Substitutions in a minibinder against a Phascolarctobacterium head-tail adaptor protein

The target is a head-tail adaptor protein from Phascolarctobacterium, or possibly one domain of it.

Target sequence: MNPGKLNKRIDLLESVWSGDGQGGRKQEWNLFRNVAAAVVQQAFSSAAIQGAESSLAITEITIRKIPVELTGWRVRYKNEIYEVLSCDNTAADRTILQCRKIVKR

The site lies mostly on β-strands, with an adjoining loop, and mixes hydrophobic, polar and charged side chains. A 91-residue minibinder meets it with its third and fourth helices.

Starting binder sequence: NPQFFAIARAIRSQGLSRRVQRALRRLLRRLIRQLRRAIRRRRSRRALRKLRQRILQQLFQVMVSQGLSQSQMEAIIVEAFRQFSRMIRSQ

This is the structural model for those sequences.
Amino acid sequence: MNPGKLNKRIDLLESVWSGDGQGGRKQEWNLFRNVAAAVVQQAFSSAAIQGAESSLAITEITIRKIPVELTGWRVRYKNEIYEVLSCDNTAADRTILQCRKIVKR
Amino acid sequence: NPQFFAIARAIRSQGLSRRVQRALRRLLRRLIRQLRRAIRRRRSRRALRKLRQRILQQLFQVMVSQGLSQSQMEAIIVEAFRQFSRMIRSQ
Repeated sequence: MNPGKLNKRIDLLESVWSGDGQGGRKQEWNLFRNVAAAVVQQAFSSAAIQGAESSLAITEITIRKIPVELTGWRVRYKNEIYEVLSCDNTAADRTILQCRKIVKR
Repeated sequence: NPQFFAIARAIRSQGLSRRVQRALRRLLRRLIRQLRRAIRRRRSRRALRKLRQRILQQLFQVMVSQGLSQSQMEAIIVEAFRQFSRMIRSQ
């Protein structure tokens, strides 16, 4: 597959803090932009512990360059929410995100 | 090597014993050499991405064997993934 092909759609979600009416603050996530993306799941696993498997999944998301630091933002993709753990803007034409899927409650 | 130092900084920040840090840094040097050698040999981007997956898998396996927590392993893998991707992209 062409790794530069942005054939998926994602929502970039920005956090907004607001009052909760009780003197506290509530974090909300607002749509910043819907953008074309490449989405690649990377998984690592090991059975180094006897009989037990450990695993880690990181989702790499590539978008056209956005001059915004996206670390700590969220991504919505196919009704799943991801946290942006790393944002790399050093390429001239693209932004690369490393994300972890968030288990909603 | 700036990629080594960035990843080593992530390793150092995880509250690991000196012995574990030393083992991970030694492994990291070997993994970076493998990727640099493949880049010097002008391997395709697809081949470099496959090598990236293999060396990240090796790093993950060692971290599991050394008893790192999930959050410790995630922090190191994210930084290593970022730095290895930068090495490949600079081609």

All structures and effects on binding described here are computed, and none is measured in a laboratory. Each round alters the reference, meaning the best design so far, and is judged against it. Target residues are always labelled as such; all others belong to the binder.

1. Against the target, the R89→F form is predicted to perform worse than the reference. On helix 4, R89 forms a salt bridge with target D88 and a hydrogen bond with target T90. Phenylalanine can make neither and finds no steady partner, which probably outweighs new contacts elsewhere, including a salt bridge from R52 to target E60.

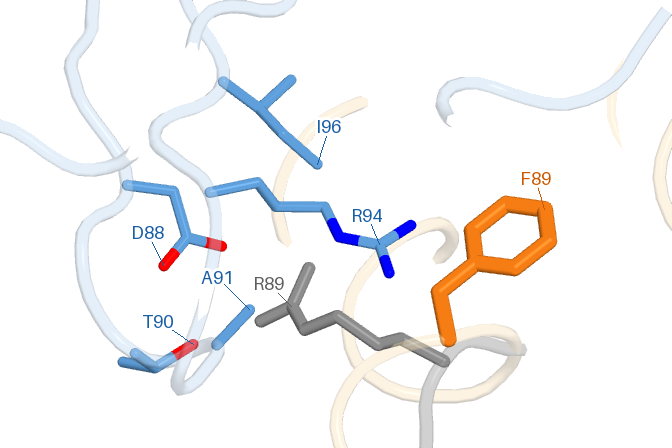
R89→F near target D88 and T90, with the old side chain gray, the new one orange and target residues blue, as in all close-ups. Each close-up shows one of several predicted models, with close polar atoms joined by dashes; the text follows the consensus of the predictions, so the two can differ.

2. According to the prediction, R52→Y together with R86→S makes the binder worse at holding the target. Position 52, on helix 3, only grazes the target before and after, while Q53 shifts from target A43 and F44 to target Q42. On helix 4, serine gives up the salt bridge from R86 to target D88. That is a plausible cause, although the two substitutions are not separated.

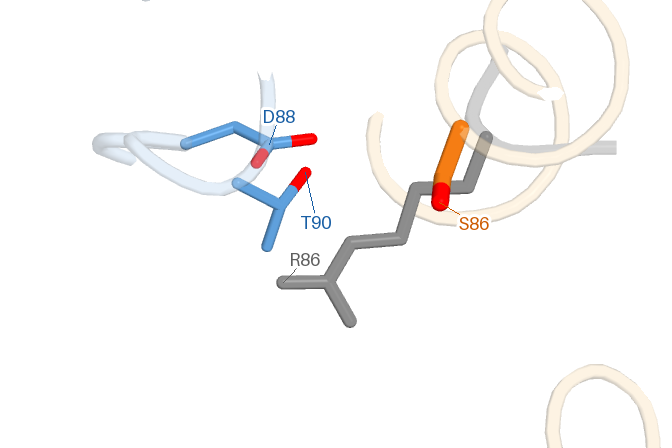
R86→S beside target D88 and T90.

3. It would seem that F60→V leaves predicted affinity lower. From helix 3, the F60 ring lies across target F44, S45, S46, S54, S55 and L56. Valine reaches only target F44, and E74 and I77 also lose contacts. Hydrophobic character alone appears insufficient without the breadth of the ring.

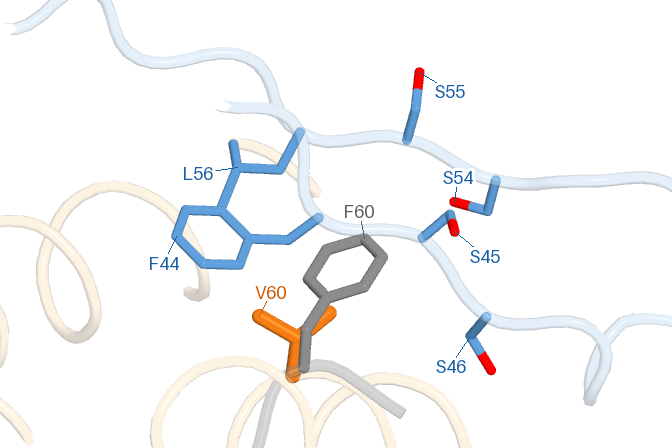
F60→V among target F44, S45, S46, S54, S55 and L56.

4. If F60→A were made, binding would be expected to be severely compromised. Alanine scarcely reaches even target F44, and V64 loses touch with target S54. The progression from phenylalanine through valine to alanine suggests that the cost grows as more of this patch is uncovered.

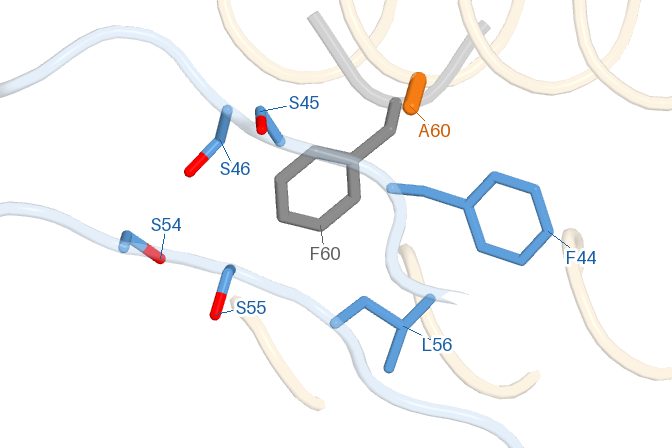
F60→A with target F44, S54, L56 and their neighbours.

5. In the model, the E74→L variant looks like neither a better nor a worse binder than the reference, which is retained. On helix 4, E74 rests against target L56, L85 and R100 and pairs with the charge of the last. Leucine keeps the packing without the salt bridge, so the charge may be dispensable when a similarly sized side chain fills the space.

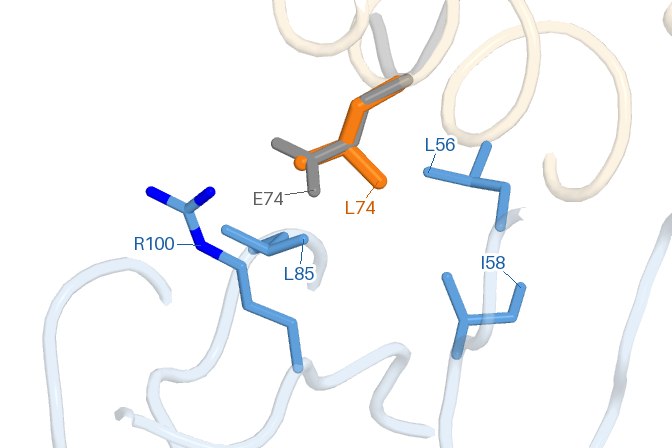
E74→L beside target L56, I58, L85 and R100.

6. Relative to the reference, R86→L makes the predicted interaction weaker. The salt bridge to target D88 disappears, and leucine merely brushes target D88 and T90. This substitution isolates position 86 and suggests that its positive charge is useful opposite the aspartate.

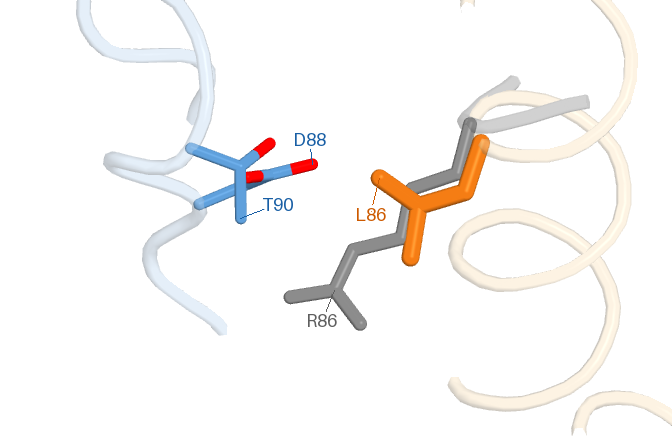
R86→L facing target D88 and T90.

7. The S85→N form is predicted to perform better against the target and becomes the reference. Serine, on helix 4, hardly reaches target E60, whereas the longer asparagine donates a hydrogen bond to it. R52 also gains a salt bridge to that glutamate, and V78 meets target S86. These gains seem to outweigh lost contacts from Q53 and I77 and the approach of R45 to the like-charged target R94.

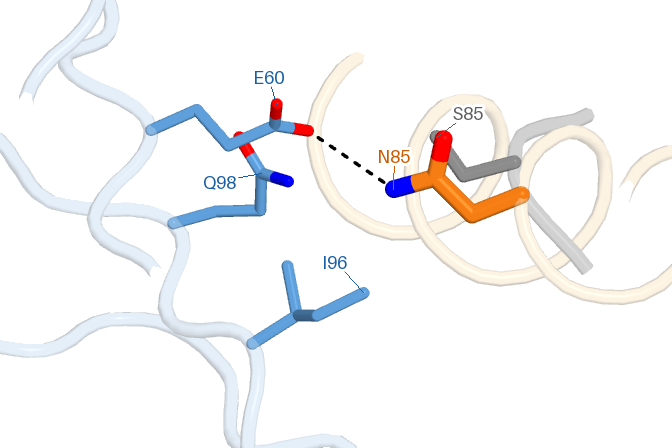
S85→N with target E60, I96 and Q98.

8. According to the prediction, L56→R combined with F60→K makes the binder far worse at holding the target. Both original helix 3 residues lie against target F44, and the variant cannot be placed reliably, so its contacts are unknown. Charges are presumably unwelcome on this uncharged patch, but losing the F60 ring could alone explain much of the damage.

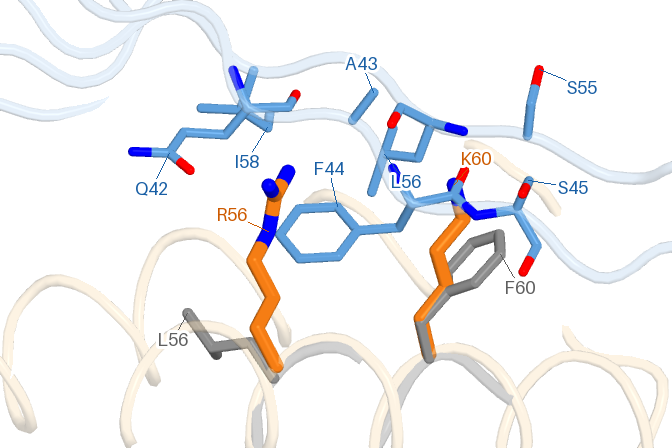
L56→R and F60→K laid onto the earlier design's pose, near target F44, S45, S55 and L56.

9. It would seem that Q57→Y lowers the modelled affinity. Like glutamine, tyrosine at this helix 3 position hydrogen-bonds to the backbone of target S45, and it adds contact with target F44. These local contacts do not explain the decline. Elsewhere, R52 loses its salt bridge to target E60 and F81 leaves target I58, so the bulky ring may disturb the wider fit.

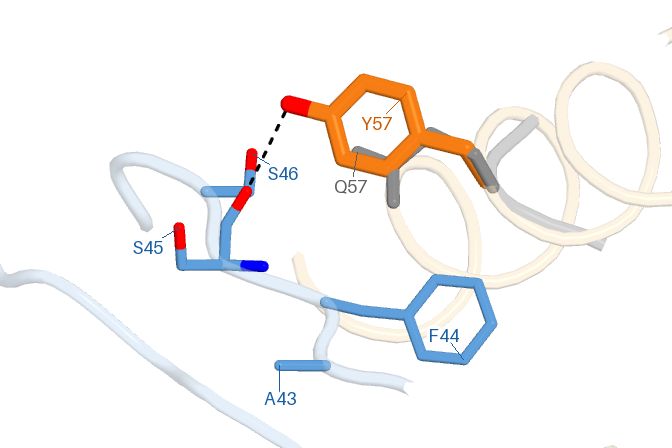
Q57→Y alongside target A43, F44, S45 and S46.

10. If R82→K and R89→Y were both made, binding would be expected to improve, and the pair is carried forward. On helix 4, K82 settles against target D88, which R82 only skims. Y89 trades the arginine's contacts with target D88, T90 and A91 for packing against target R94 and I96, a footing that phenylalanine does not find in round 1. Neither substitution can be credited alone.

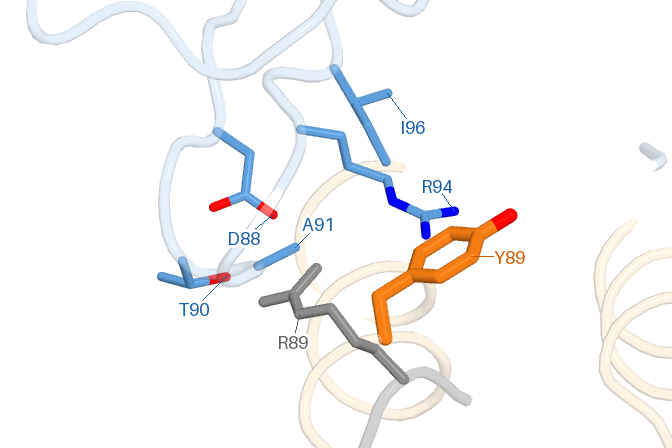
R89→Y among target D88, T90, A91, R94 and I96.

11. The K82→E variant looks, by prediction, like a worse binder than the reference. Glutamate still touches target D88 but places one negative charge beside another, and R86 loses its packing against the same aspartate. Repulsion is the likely reason.

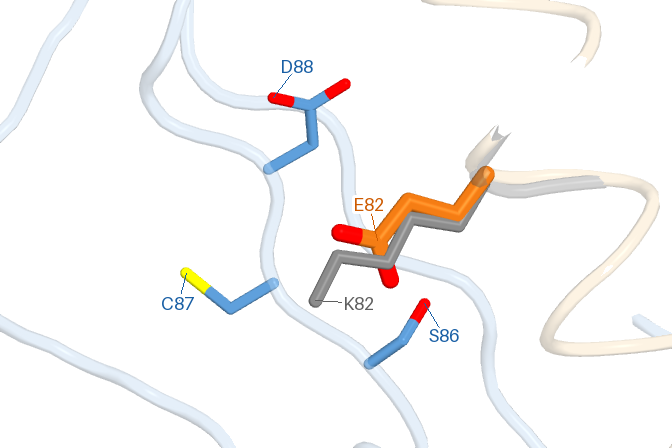
K82→E next to target S86, C87 and D88.

12. Relative to the reference, Q57→M makes the predicted interaction neither stronger nor weaker, and it is not kept. Methionine exchanges the hydrogen bond to the backbone of target S45 for nonpolar contact with target F44. Since tyrosine keeps that bond and fares worse, a slim, flexible side chain may matter more than the bond itself.

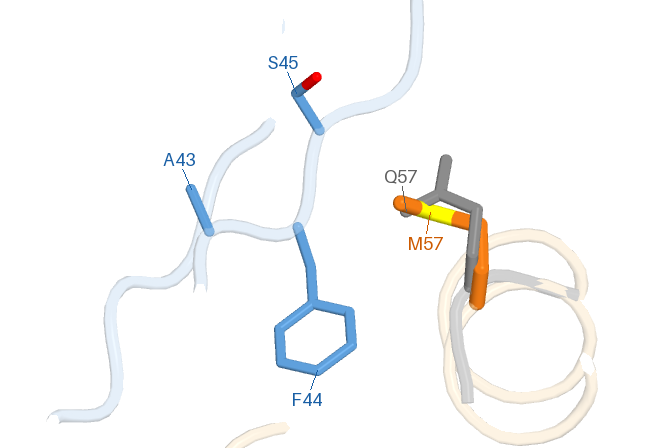
Q57→M beside target A43, F44 and S45.

13. Against the target, the R52→A form is computed to perform on a par with the reference, which stands. Alanine loses the salt bridge to target E60 and makes no lasting contact. R49, about a helical turn away, takes over the pairing, which may mask the loss.

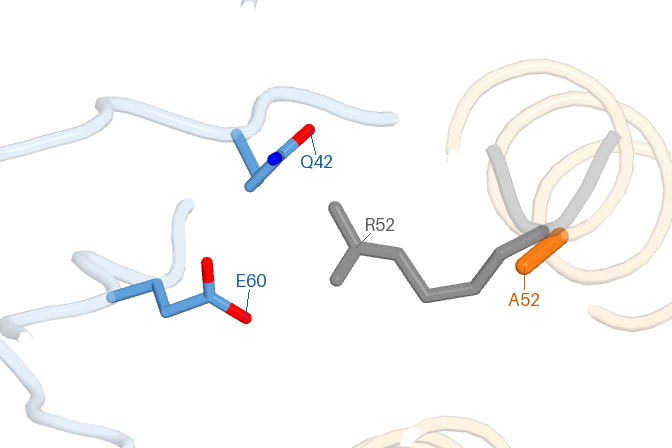
R52→A opposite target Q42 and E60.

14. According to the prediction, F81→L makes the binder better at holding the target, and this variant becomes the reference. On helix 4, leucine keeps the ring's contacts with target Q42, I58 and Q98 but not with target F44. Q53 now lies against target F44 and bonds to the backbone of target A43, while R52 replaces it as the hydrogen-bond partner of target Q42. The smaller side chain may let helix 3 seat more comfortably.

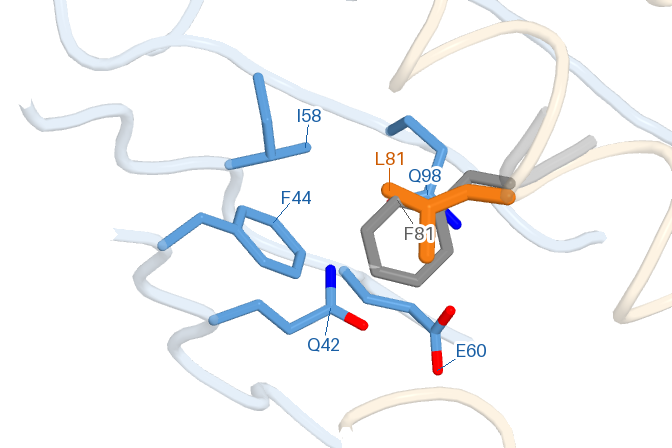
F81→L surrounded by target Q42, F44, I58, E60 and Q98.

15. It would seem that V78→Q leaves predicted affinity far lower. Valine, on helix 4, nestles against target I58 and L85. Glutamine retains only target L85, and L81 loses contact with target Q42. A longer, polar side chain probably fits this hydrophobic spot poorly, shedding water without gaining a hydrogen bond.

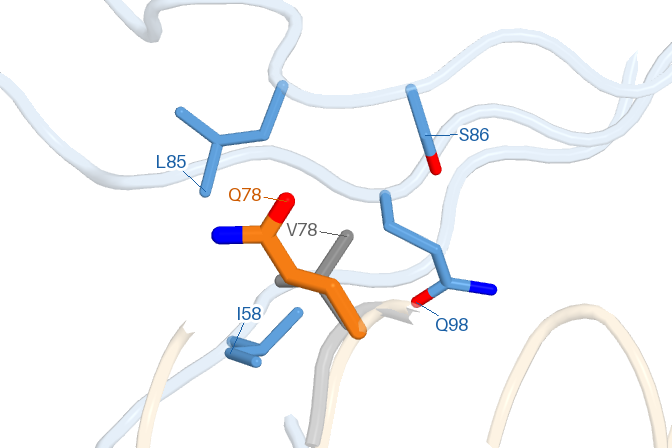
V78→Q with target I58, L85, S86 and Q98.

16. If E74→V and R86→G were made together, modelled binding would probably be compromised. Valine still touches target L56 and R100 but loses target L85 and the salt bridge. Glycine abandons target D88 and may also loosen helix 4, while V78 gains contact with target Q98. Rounds 5 and 6 point toward position 86, though the shorter valine could contribute.

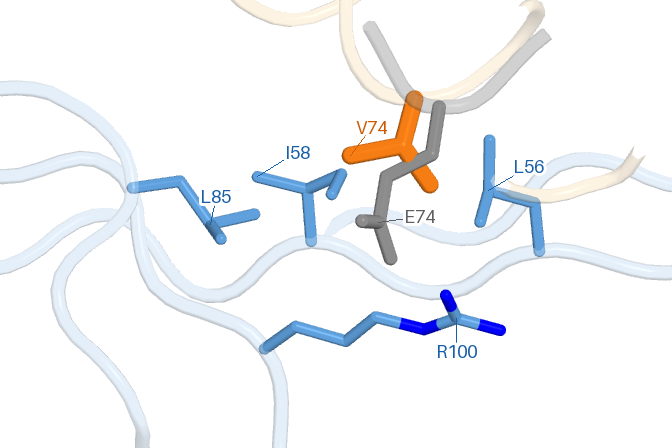
E74→V near target L56, I58, L85 and R100.

17. The V64→I variant looks, in the prediction, like neither a better nor a worse binder, so valine stays. From helix 3, both side chains touch target S54, but isoleucine meets target I49 in place of target S46. The exchange appears even, suggesting room for either branched residue.

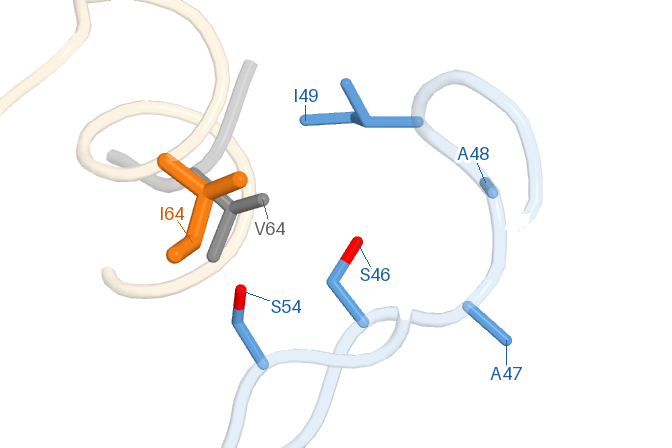
V64→I with target S46, I49 and S54.

18. Relative to the reference, Y89→K leaves the predicted interaction about as strong, and it is not adopted. Tyrosine leans on target I96, which lysine only grazes. Meanwhile, R49 pairs with target E60 and R45 no longer sits close to target R94. Either these changes compensate or the ring contributes little.

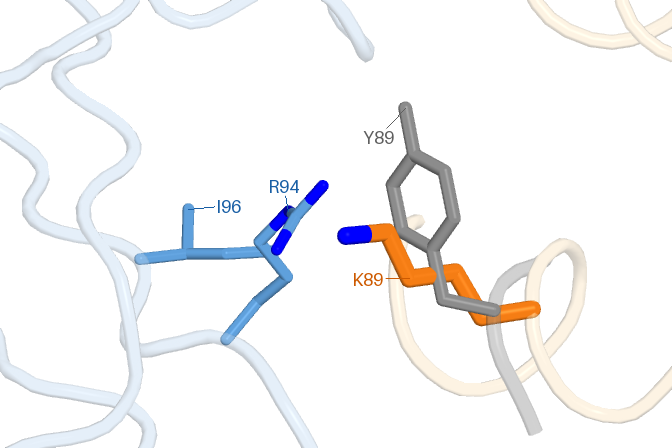
Y89→K near target R94 and I96.

The best design overall is that of round 14, carrying F81→L, R82→K, S85→N and R89→Y, all on helix 4. It is predicted to bind far better than the starting design, and its interface is modelled with confidence.

Final binder sequence: NPQFFAIARAIRSQGLSRRVQRALRRLLRRLIRQLRRAIRRRRSRRALRKLRQRILQQLFQVMVSQGLSQSQMEAIIVEALKQFNRMIYSQ

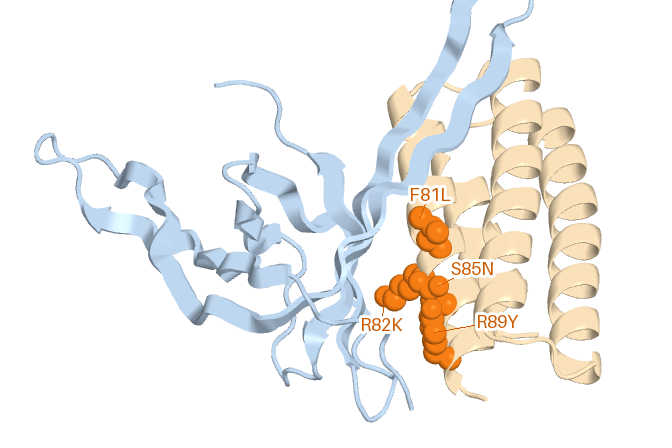
The final complex, with the target pale blue, the binder pale orange and side chains that differ from the start as orange spheres.

For this target, the predictions favor a well-fitted hydrophobic centre flanked by polar partners. Position 60 needs a broad side chain such as phenylalanine over target F44 and L56, supported by binder L56 and I77. Position 78 suits a compact nonpolar residue against target I58 and L85, and position 81 does better with leucine than with phenylalanine. Target E60 favors asparagine at 85, with an arginine nearby, while target D88 favors arginine at 86 and lysine over glutamate at 82. There is more latitude at 52, 57, 64, 74 and 89, each of which accepts at least one alternative. The predictions argue against shrinking 60, placing charges at 56 and 60 together, putting glutamine at 78 or tyrosine at 57, replacing arginine with phenylalanine at 89, removing the charge at 86, and setting an acid opposite target D88.